# Side-chain requirements of a minibinder against a bacterial DUF664 protein

The site on this bacterial DUF664 domain-containing protein poses a problem of mixed chemistry. Aromatic and aliphatic side chains lie among charged groups and loop backbone, so a binder must cover nonpolar surface without leaving polar atoms short of partners. The binder examined here is an 81-residue miniprotein. All structures and effects on binding come from a structure prediction model and are best read as plausible estimates, since none has been measured.

Target sequence: MALHLVRCVRLARQEFRRAIEGMSEADLEKRVGGVNSIAWMAGHLAWQEQAYWLTSRGMEPIADLAPYKNGCEPCAPSFAELFAAWEQVTAATDAWLDGLTEDDLRGHFPGRRFFEIENIGSLMMRVFGHYYVHVGQITAIRKILGYDVPGFVGSQEGAYFE

Starting binder sequence: SDDFDLSAKAFYEFLQVFEYEDPFVTDVLYKLIEKIGLEKFKNMSAKERAEEFKKAYKEEKGNDVTEKQFKKLVKFFEKYF

Predicted structure:
């Protein structure tokens, strides 16, 4: 069984999927009140996971996600393209995540000051929190656009703390 | 390179200026100090250090530091240099 922090990251990924259910592609690409689009959020989350779990280990990036590492500026990205990239990045990380031990989580990726300060376990907490920042924004967008809102946090099956 | 290193506390305060959106923003600071030299950078005023960072940030990221961020950078450079 994967480590609890890994299972929490996967719960957060599933909450992102649940948060966008039933929304039209046009609405997923819309900017509401100057907030970045949900399409951008998919690219931004994928950028973080690619940066943390792939390129930090010396692997080639799966997708060109550098445009989405900062707020807003491309203002009309394709949801289909960015969600596909998110799916490719998350899928590519799963075997590595499953193989992590608790001692691995205390380790650090090399080469960057941020990684020298934050060990791998701390980076997982950051990825977890980052997903919920965007889930909160998506919930607000859904309300504004007239969609039903899923519950704040869904089932914790698979991430229950034992 | 110069032997510059931020304490963990200073590192997080620097990231707070940029609201944690890009945790790699400290690479801009390290690159700037390497270019200028640590002793020269220390001999600047806090505002001069913030102006140099603002220029480096725009060159690297393509966006300007906001006025709110600039005020926080001056305070950061007063505290840590």
């Amino acid at each position: 069984m994967a480590l609890h922090l890994v299972r929490c990251v996967r719960l957060a990924r599933q909450e992102f999927r649940r948060a966008i259910e039933g929304m039209s592609e046009a609405d997923l690409e819309k900017r509401v009140g100057g907030v970045n689009s949900i399409a951008w959020m998919a690219g931004h989350l994928a950028w973080q996971e690619q940066a943390y779990w792939l390129t930090s280990r010396g692997m080639e990036p799966i997708a060109d996600l550098a445009p989405y590492k900062n707020g807003c500026e491309p203002c009309a990205p394709s949801f289909a393209e960015l969600f596909a990239a998110w799916e490719q990045v998350t899928a590519a990380t799963d075997a590595w995540l499953d193989g992590l031990t608790e001692d691995d989580l205390r380790g650090h990726f090399p080469g960057r000051r941020f990684f020298e300060i934050e060990n791998i376990g701390s980076l997982m907490m950051r990825v977890f929190g980052h997903y919920y920042v965007h889930v909160g924004q998506i919930t607000a967008i859904r309300k504004i656009l007239g969609y039903d809102v899923p519950g704040f946090v869904g089932s914790q099956e698979g991430a229950y703390f034992e | 390179s110069d032997d510059f290193d931020l304490s963990a506390k200073a590192f997080y305060e620097f990231l707070q200026v940029f609201e944690y959106e890009d945790p790699f923003v400290t690479d801009v600071l390290y690159k700037l100090i390497e270019k200028i030299g640590l002793e020269k950078f220390k001999n600047m005023s806090a505002k001069e250090r913030a102006e140099e960072f603002k220029k480096a940030y725009k060159e690297e990221k393509g966006n300007d530091v906001t006025e709110k961020q600039f005020k926080k950078l001056v305070k950061f450079f007063e505290k840590y240099f």

Every substitution is made in the binder. Each variant is built on and compared with the parent, meaning the best design up to that point. The first parent is the starting design, which the model cannot place on the target with confidence.

## Helices 1 and 2 and the amino-terminal loop

Asp27 to Trp, in helix 2, is predicted to impair binding. The substitution replaces a small, negatively charged side chain with a bulky aromatic one. Neither parent nor variant has a reliable position on the target, so no particular contact accounts for the decline, and Asp27 stays.

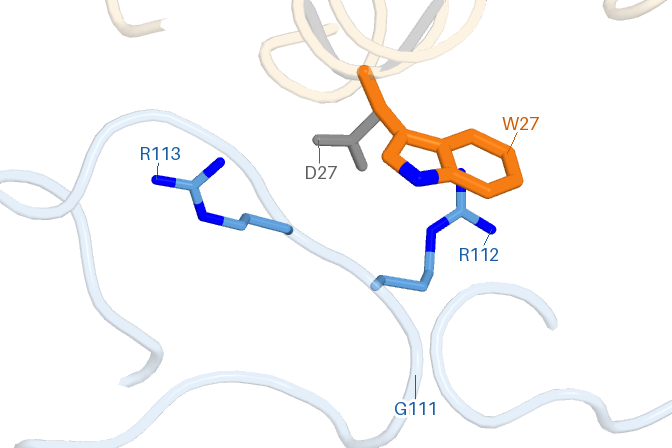
Asp27 to Trp near target Gly111, Arg112 and Arg113, with the old binder laid onto the new pose; in close-ups the old side chain is gray, the new one orange and target residues blue. In every panel, a dashed line is a polar contact in that particular model; only those that persist from model to model count as bonds in the text.

A variant combining Leu15 to Arg in helix 1 with Phe24 to Ile in helix 2 ranks lower. One substitution puts a charge at a nonpolar position, and the other exchanges a flat ring for a smaller, branched side chain. The binding mode remains uncertain and the two effects cannot be separated. Both are discarded.

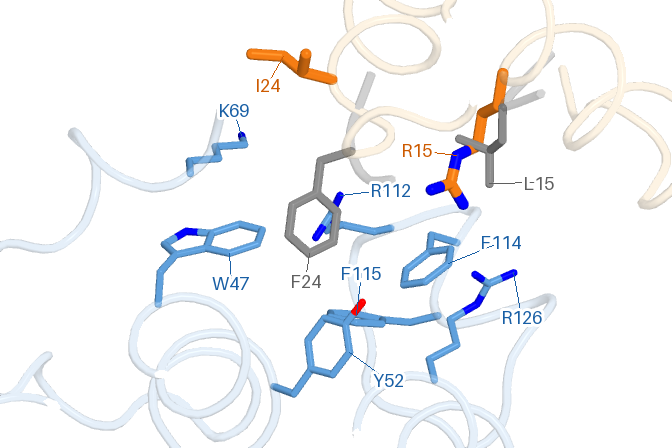
Leu15 to Arg and Phe24 to Ile, with target Trp47, Tyr52, Lys69, Arg112, Phe114, Phe115 and Arg126.

Leu6 to Ile, in the loop before helix 1, leaves predicted affinity essentially unchanged. The two side chains have the same size and similar hydrophobicity, differing in where they branch. The model still finds no dependable placement, and the parent keeps Leu6.

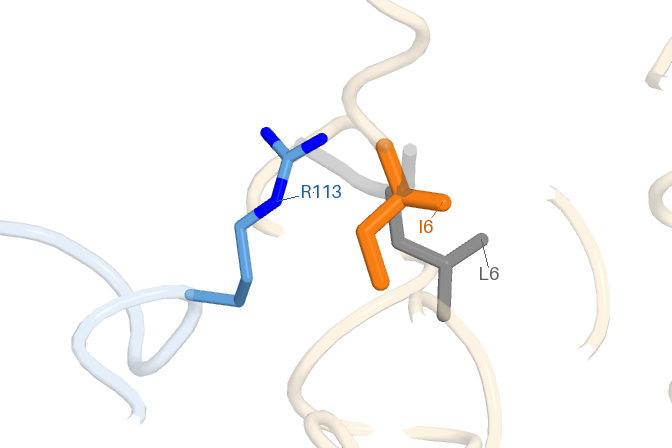
Leu6 to Ile beside target Arg113.

With Phe24 to Gln, predicted affinity falls. A polar amide takes the place of the aromatic ring in helix 2, which may remove useful nonpolar surface, although the complex is too uncertain to show this. The substitution is not kept.

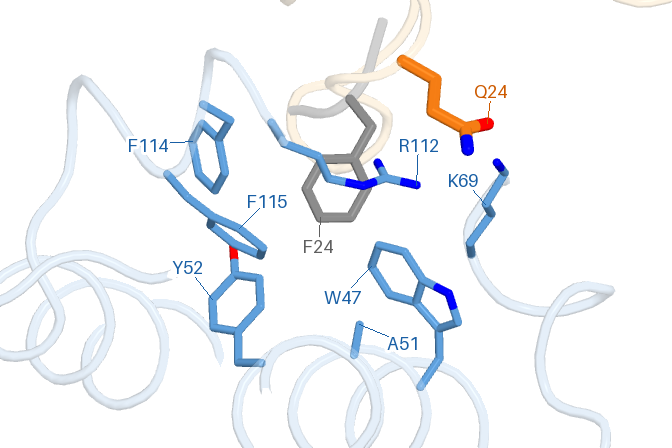
Phe24 to Gln, with target Trp47, Ala51, Tyr52, Lys69, Arg112, Phe114 and Phe115.

Pro23 to Leu together with Asp27 to Gln, both in helix 2, is predicted to bind worse. The pair removes a backbone constraint at the start of the helix and a negative charge one turn along. Without a trustworthy pose, the loss cannot be traced to either, and the starting design remains the parent.

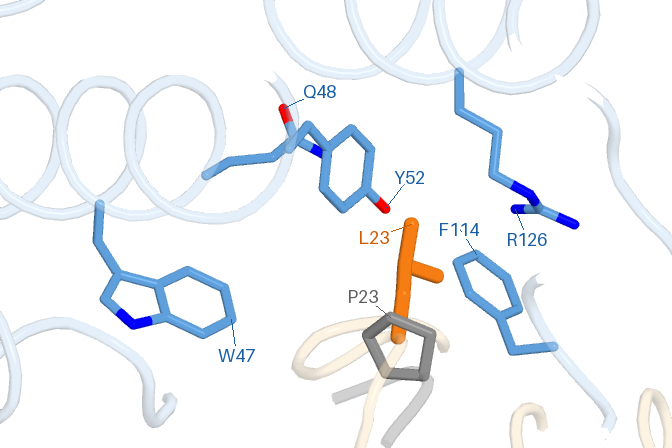
Pro23 to Leu, with target Trp47, Gln48, Tyr52, Phe114 and Arg126.

## The loop before helix 2 and the target's aromatic patch

Tyr20 to Phe, in the loop between helices 1 and 2, is predicted to improve binding. The binder now adopts a confident pose, in which Phe20 rests against target Arg126. The only chemical difference is the loss of a hydroxyl group, so a plausible inference is that this position suits a ring with no polar tip to be desolvated. The old contacts of Tyr20 are unknown, which leaves that explanation tentative. This variant becomes the parent.

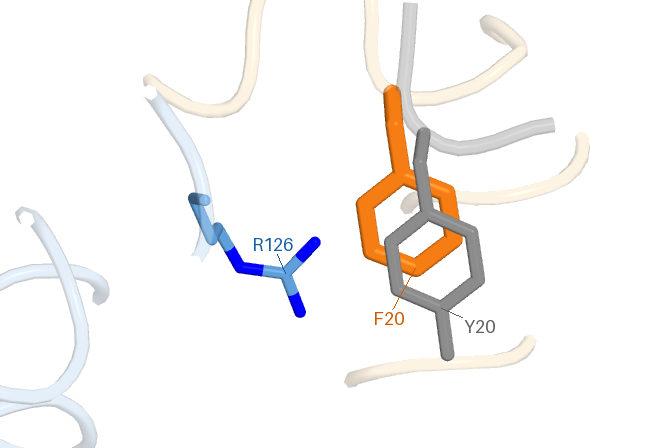
Tyr20 to Phe beside target Arg126.

Phe24 to Tyr ranks far lower. In the parent, this helix 2 ring nestles among target Trp47, Ala51, Tyr52, Arg112, Phe114 and Phe115, a largely aromatic pocket. With the added hydroxyl, the model no longer places the binder reliably. The pocket presumably accommodates the extra length and polarity poorly, and Phe24 is retained.

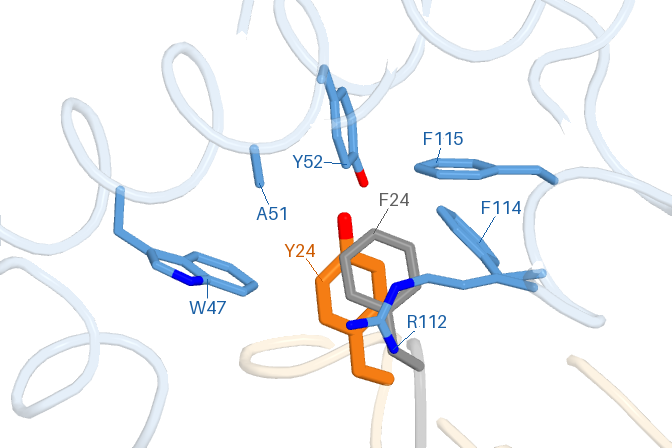
Phe24 to Tyr among target Trp47, Ala51, Tyr52, Arg112, Phe114 and Phe115.

Predicted affinity falls sharply when Glu21 to Gln and Asp22 to Thr are made together in the loop before helix 2. In the parent, Glu21 forms a hydrogen bond to the backbone of target Gly71, and Asp22 lies against target Trp47. The variant removes both negative charges and has no well-defined pose. Either substitution could be responsible, and neither is carried forward.

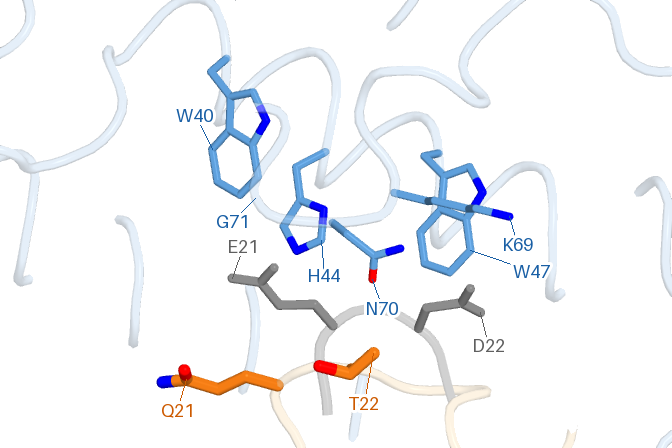
Glu21 to Gln and Asp22 to Thr, with target Trp40, His44, Trp47, Lys69, Asn70 and Gly71.

Phe24 to Leu is predicted to impair binding severely. Leucine preserves the nonpolar character of the position, yet the model loses confidence in the complex. Hydrophobicity alone therefore seems insufficient: a smaller, nonplanar side chain probably cannot match the ring's fit against target Trp47, Tyr52, Phe114 and Phe115. The parent is unchanged.

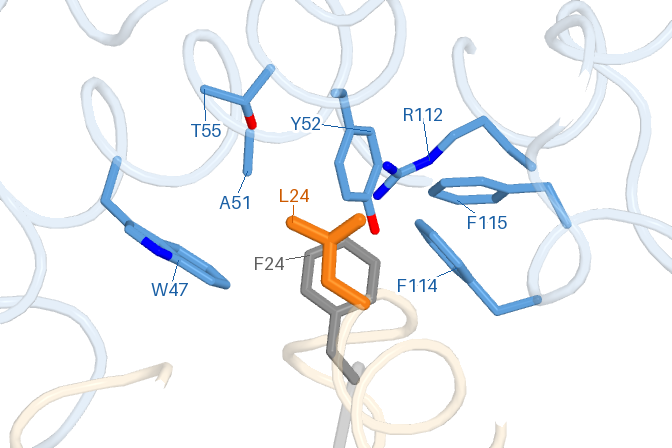
Phe24 to Leu, with target Trp47, Ala51, Tyr52, Thr55, Arg112, Phe114 and Phe115.

## Helix 1 and the polar contacts

Phe11 to Ile, in helix 1, ranks higher. Phe11 touches target Arg113, Phe114 and Ile117, whereas Ile11 keeps only the contact with Ile117. The contacts alone do not explain the gain, though a compact nonpolar side chain may let the helix sit more comfortably against the target. Ile11 joins Phe20 in the new parent.

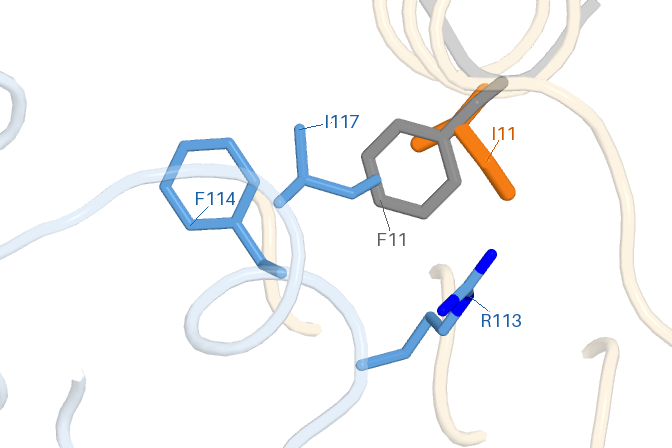
Phe11 to Ile, with target Arg113, Phe114 and Ile117.

Asp27 to Trp, made now on this parent, is predicted to bind much worse. Asp27 reaches from helix 2 to form a salt bridge with target Arg112. Tryptophan cannot supply the complementary charge, and the variant's placement becomes uncertain. Loss of the ion pair, added bulk or both may explain the result, which agrees in direction with the same substitution in the starting design. Asp27 stays.

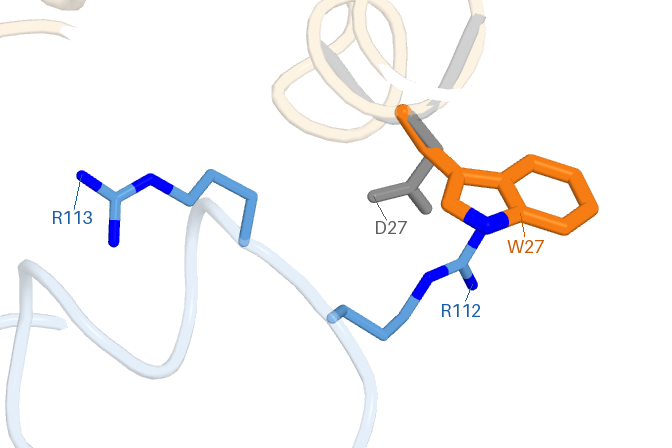
Asp27 to Trp near target Arg112 and Arg113, with the variant laid onto the earlier design's pose.

Glu21 to Asn lowers predicted affinity. The parent's hydrogen bond from this loop residue to the backbone of target Gly71 gives way to a complex that the model cannot settle. Asparagine is both shorter and uncharged, so reach or charge may matter. The earlier variant containing Gln21 also lacks the charge, but its second substitution prevents a clean comparison. Glu21 is retained.

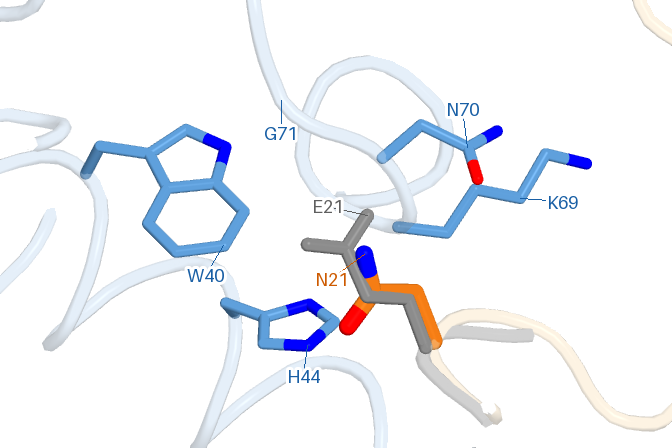
Glu21 to Asn, with target Trp40, His44, Lys69, Asn70 and Gly71.

The variant with Tyr12 to Ile, in helix 1, ranks well below the parent. Tyr12 covers target Ile117 and forms a hydrogen bond to target Glu118, making use of both nonpolar surface and a polar group. Isoleucine has neither the reach nor the hydroxyl, which probably explains why no reliable pose survives. The substitution is dropped.

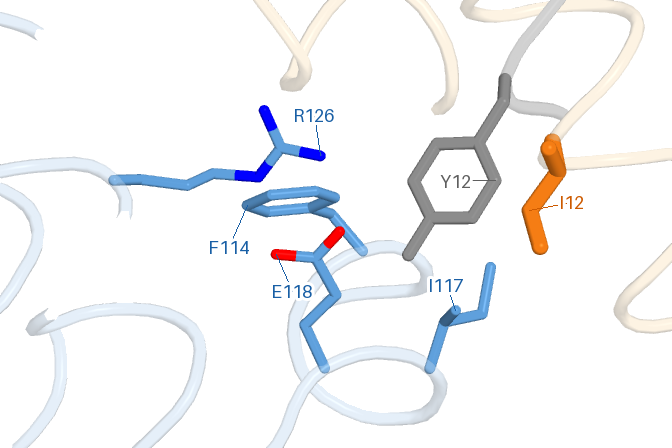
Tyr12 to Ile, with target Phe114, Ile117, Glu118 and Arg126.

## Helix 4 and the target loop around Lys69

Predicted affinity rises with Lys61 to Tyr, in helix 4. Lys61 holds a positive charge close to target Lys69, while the neutral ring of Tyr61 lies against target Lys69 and Asn70. Nearby, binder Glu60 gains a salt bridge with target Lys69, and binder Tyr57 gains a hydrogen bond to target Asn70. Relieving the repulsion appears to let helix 4 engage this loop, outweighing a new like-charge approach between binder Asp5 and target Glu116. The variant becomes the parent, carrying Ile11, Phe20 and Tyr61.

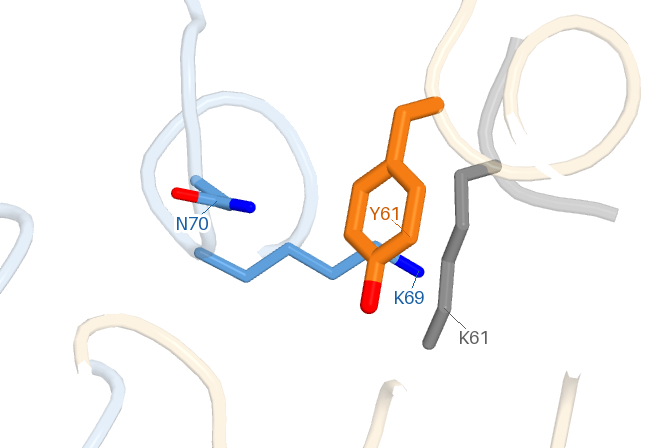
Lys61 to Tyr beside target Lys69 and Asn70.

## The central interface and the binder's amino terminus

Ile11 to Glu, in helix 1, is predicted to impair binding greatly. The pose shifts, and Glu11 contacts target Phe115 where Ile11 contacted target Ile117. The hydrogen bonds from the backbone of binder Leu6 to target Arg113 and from binder Tyr12 to target Glu118 both disappear.

The shifted binder does gain a salt bridge from Asp22 to target Lys69, along with packing of Pro23 on target Tyr52 and Phe24 on target Ser56. It also separates Asp5 from target Glu116, but these changes evidently do not compensate. A carboxylate seems poorly suited to the nonpolar surface that both Phe11 and Ile11 cover, and Ile11 is kept.

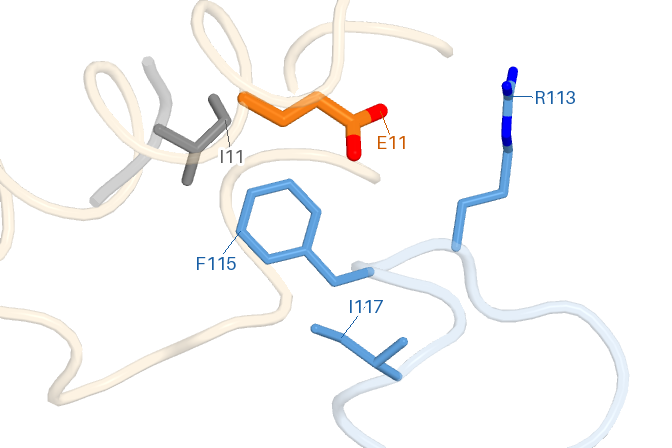
Ile11 to Glu, with target Arg113, Phe115 and Ile117.

Phe24 to Tyr, repeated on the current parent, ranks far lower. This time the binder keeps a defined pose. Tyr24 forms a hydrogen bond to the backbone of target Ala51 and still touches target Ala51, Arg112 and Phe115, but it loses the contacts that Phe24 makes with target Trp47, Tyr52 and Phe114. The new hydrogen bond appears to be a poor exchange for that aromatic packing, so Phe24 remains.

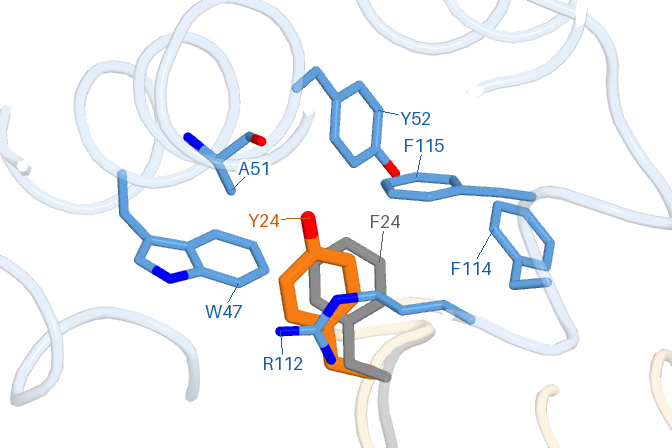
Phe24 to Tyr in the current parent, with target Trp47, Ala51, Tyr52, Arg112, Phe114 and Phe115.

Asp2 to Ser, in the amino-terminal loop, makes no appreciable difference to predicted binding. Neither side chain has a persistent contact with the target, consistent with the charge here having little bearing on the interface. The parent keeps Asp2.

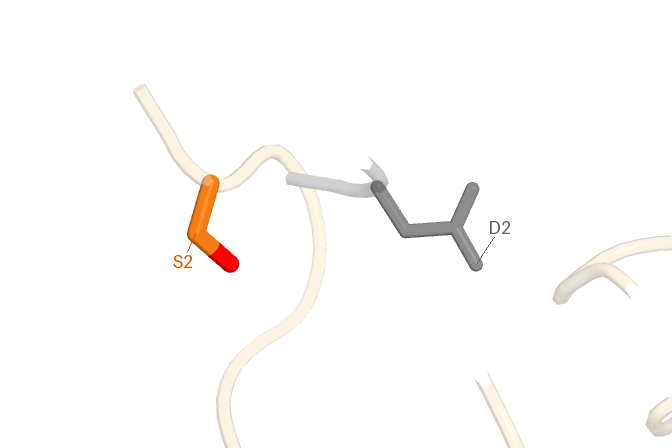
Asp2 to Ser, with the old binder laid onto the new pose and no target residue close enough to be drawn.

Ala8 to Pro in helix 1, combined with Thr26 to Ile in helix 2, is predicted to bind much better. Ala8 rests on target Ile117, which Pro8 only grazes. Conversely, Thr26 just brushes target Arg113 and Phe114, whereas Ile26 sits firmly against Arg113. Elsewhere, binder Phe20 gains contact with target Phe114, binder Asp27 gains a hydrogen bond to the backbone of target Arg113, and binder Asp5 no longer lies near target Glu116.

Isoleucine may offer a better surface for the aliphatic part of the arginine, and proline may stiffen the start of helix 1. Neither is tested alone, so the gain belongs to the pair, and both are kept.

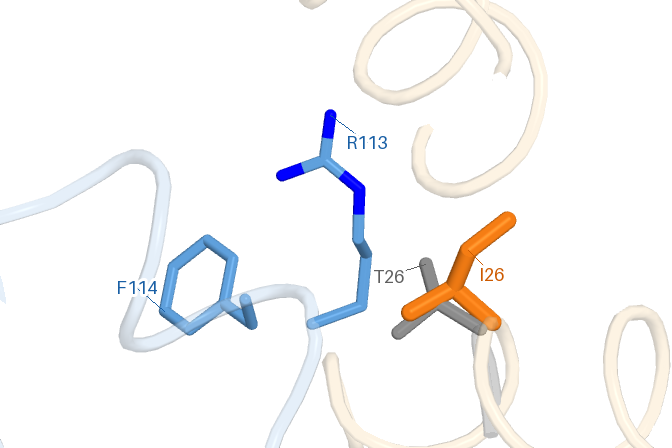
Thr26 to Ile beside target Arg113 and Phe114.

## The assembled complex

The best design overall carries Ala8 to Pro, Phe11 to Ile, Tyr20 to Phe, Thr26 to Ile and Lys61 to Tyr. It ranks far above the starting design, and its interface is predicted with confidence.

Its sequence is: SDDFDLSPKAIYEFLQVFEFEDPFVIDVLYKLIEKIGLEKFKNMSAKERAEEFKKAYKEEYGNDVTEKQFKKLVKFFEKYF

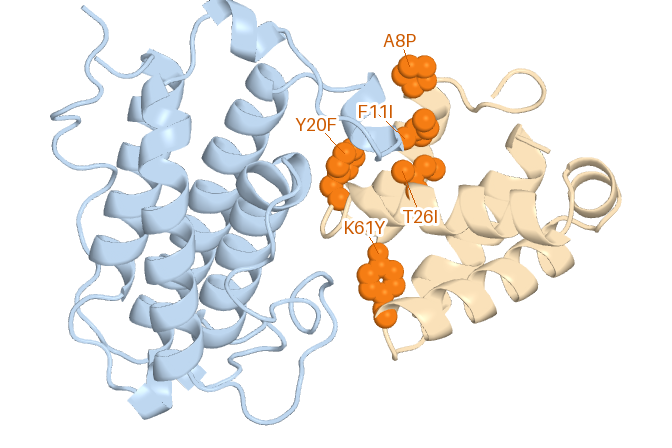
The whole final complex, with the target in pale blue, the binder in pale orange and the side chains that differ from the start as orange spheres.

## What the target wants from a binder

The predictions favor an aromatic center, with binder Phe24 in the pocket formed by target Trp47, Ala51, Tyr52, Arg112, Phe114 and Phe115. Tyr, Leu and Gln each rank lower at that position. Around it, binder Leu15, Phe20 and Pro23 cover target Phe114, with Phe20 also meeting target Arg126 and preferred over Tyr. On helix 1, the model favors a compact nonpolar residue at position 11 and Tyr at position 12, both against target Ile117, with the tyrosine also hydrogen bonding to target Glu118.

The target's arginines are best met, in these models, with both charge and packing. Binder Asp27 pairs with Arg112 and binder Asp5 with Arg113, while binder Ile11, Ile26 and Tyr30 lie along Arg113. The support for Ile26 comes only in combination with Pro8. At the target loop from Lys69 to Cys72, the predictions favor binder Glu21 for the backbone of Gly71, Glu60 for Lys69, and a neutral ring at position 61, with binder Tyr57 and Asn63 hydrogen bonding to Asn70.

The changes they disfavor are a hydroxyl or a nonaromatic side chain at binder position 24, a carboxylate at 11, a short aliphatic residue at 12, a shorter neutral amide at 21, a bulky uncharged residue at 27, and a positive charge at 61 facing target Lys69.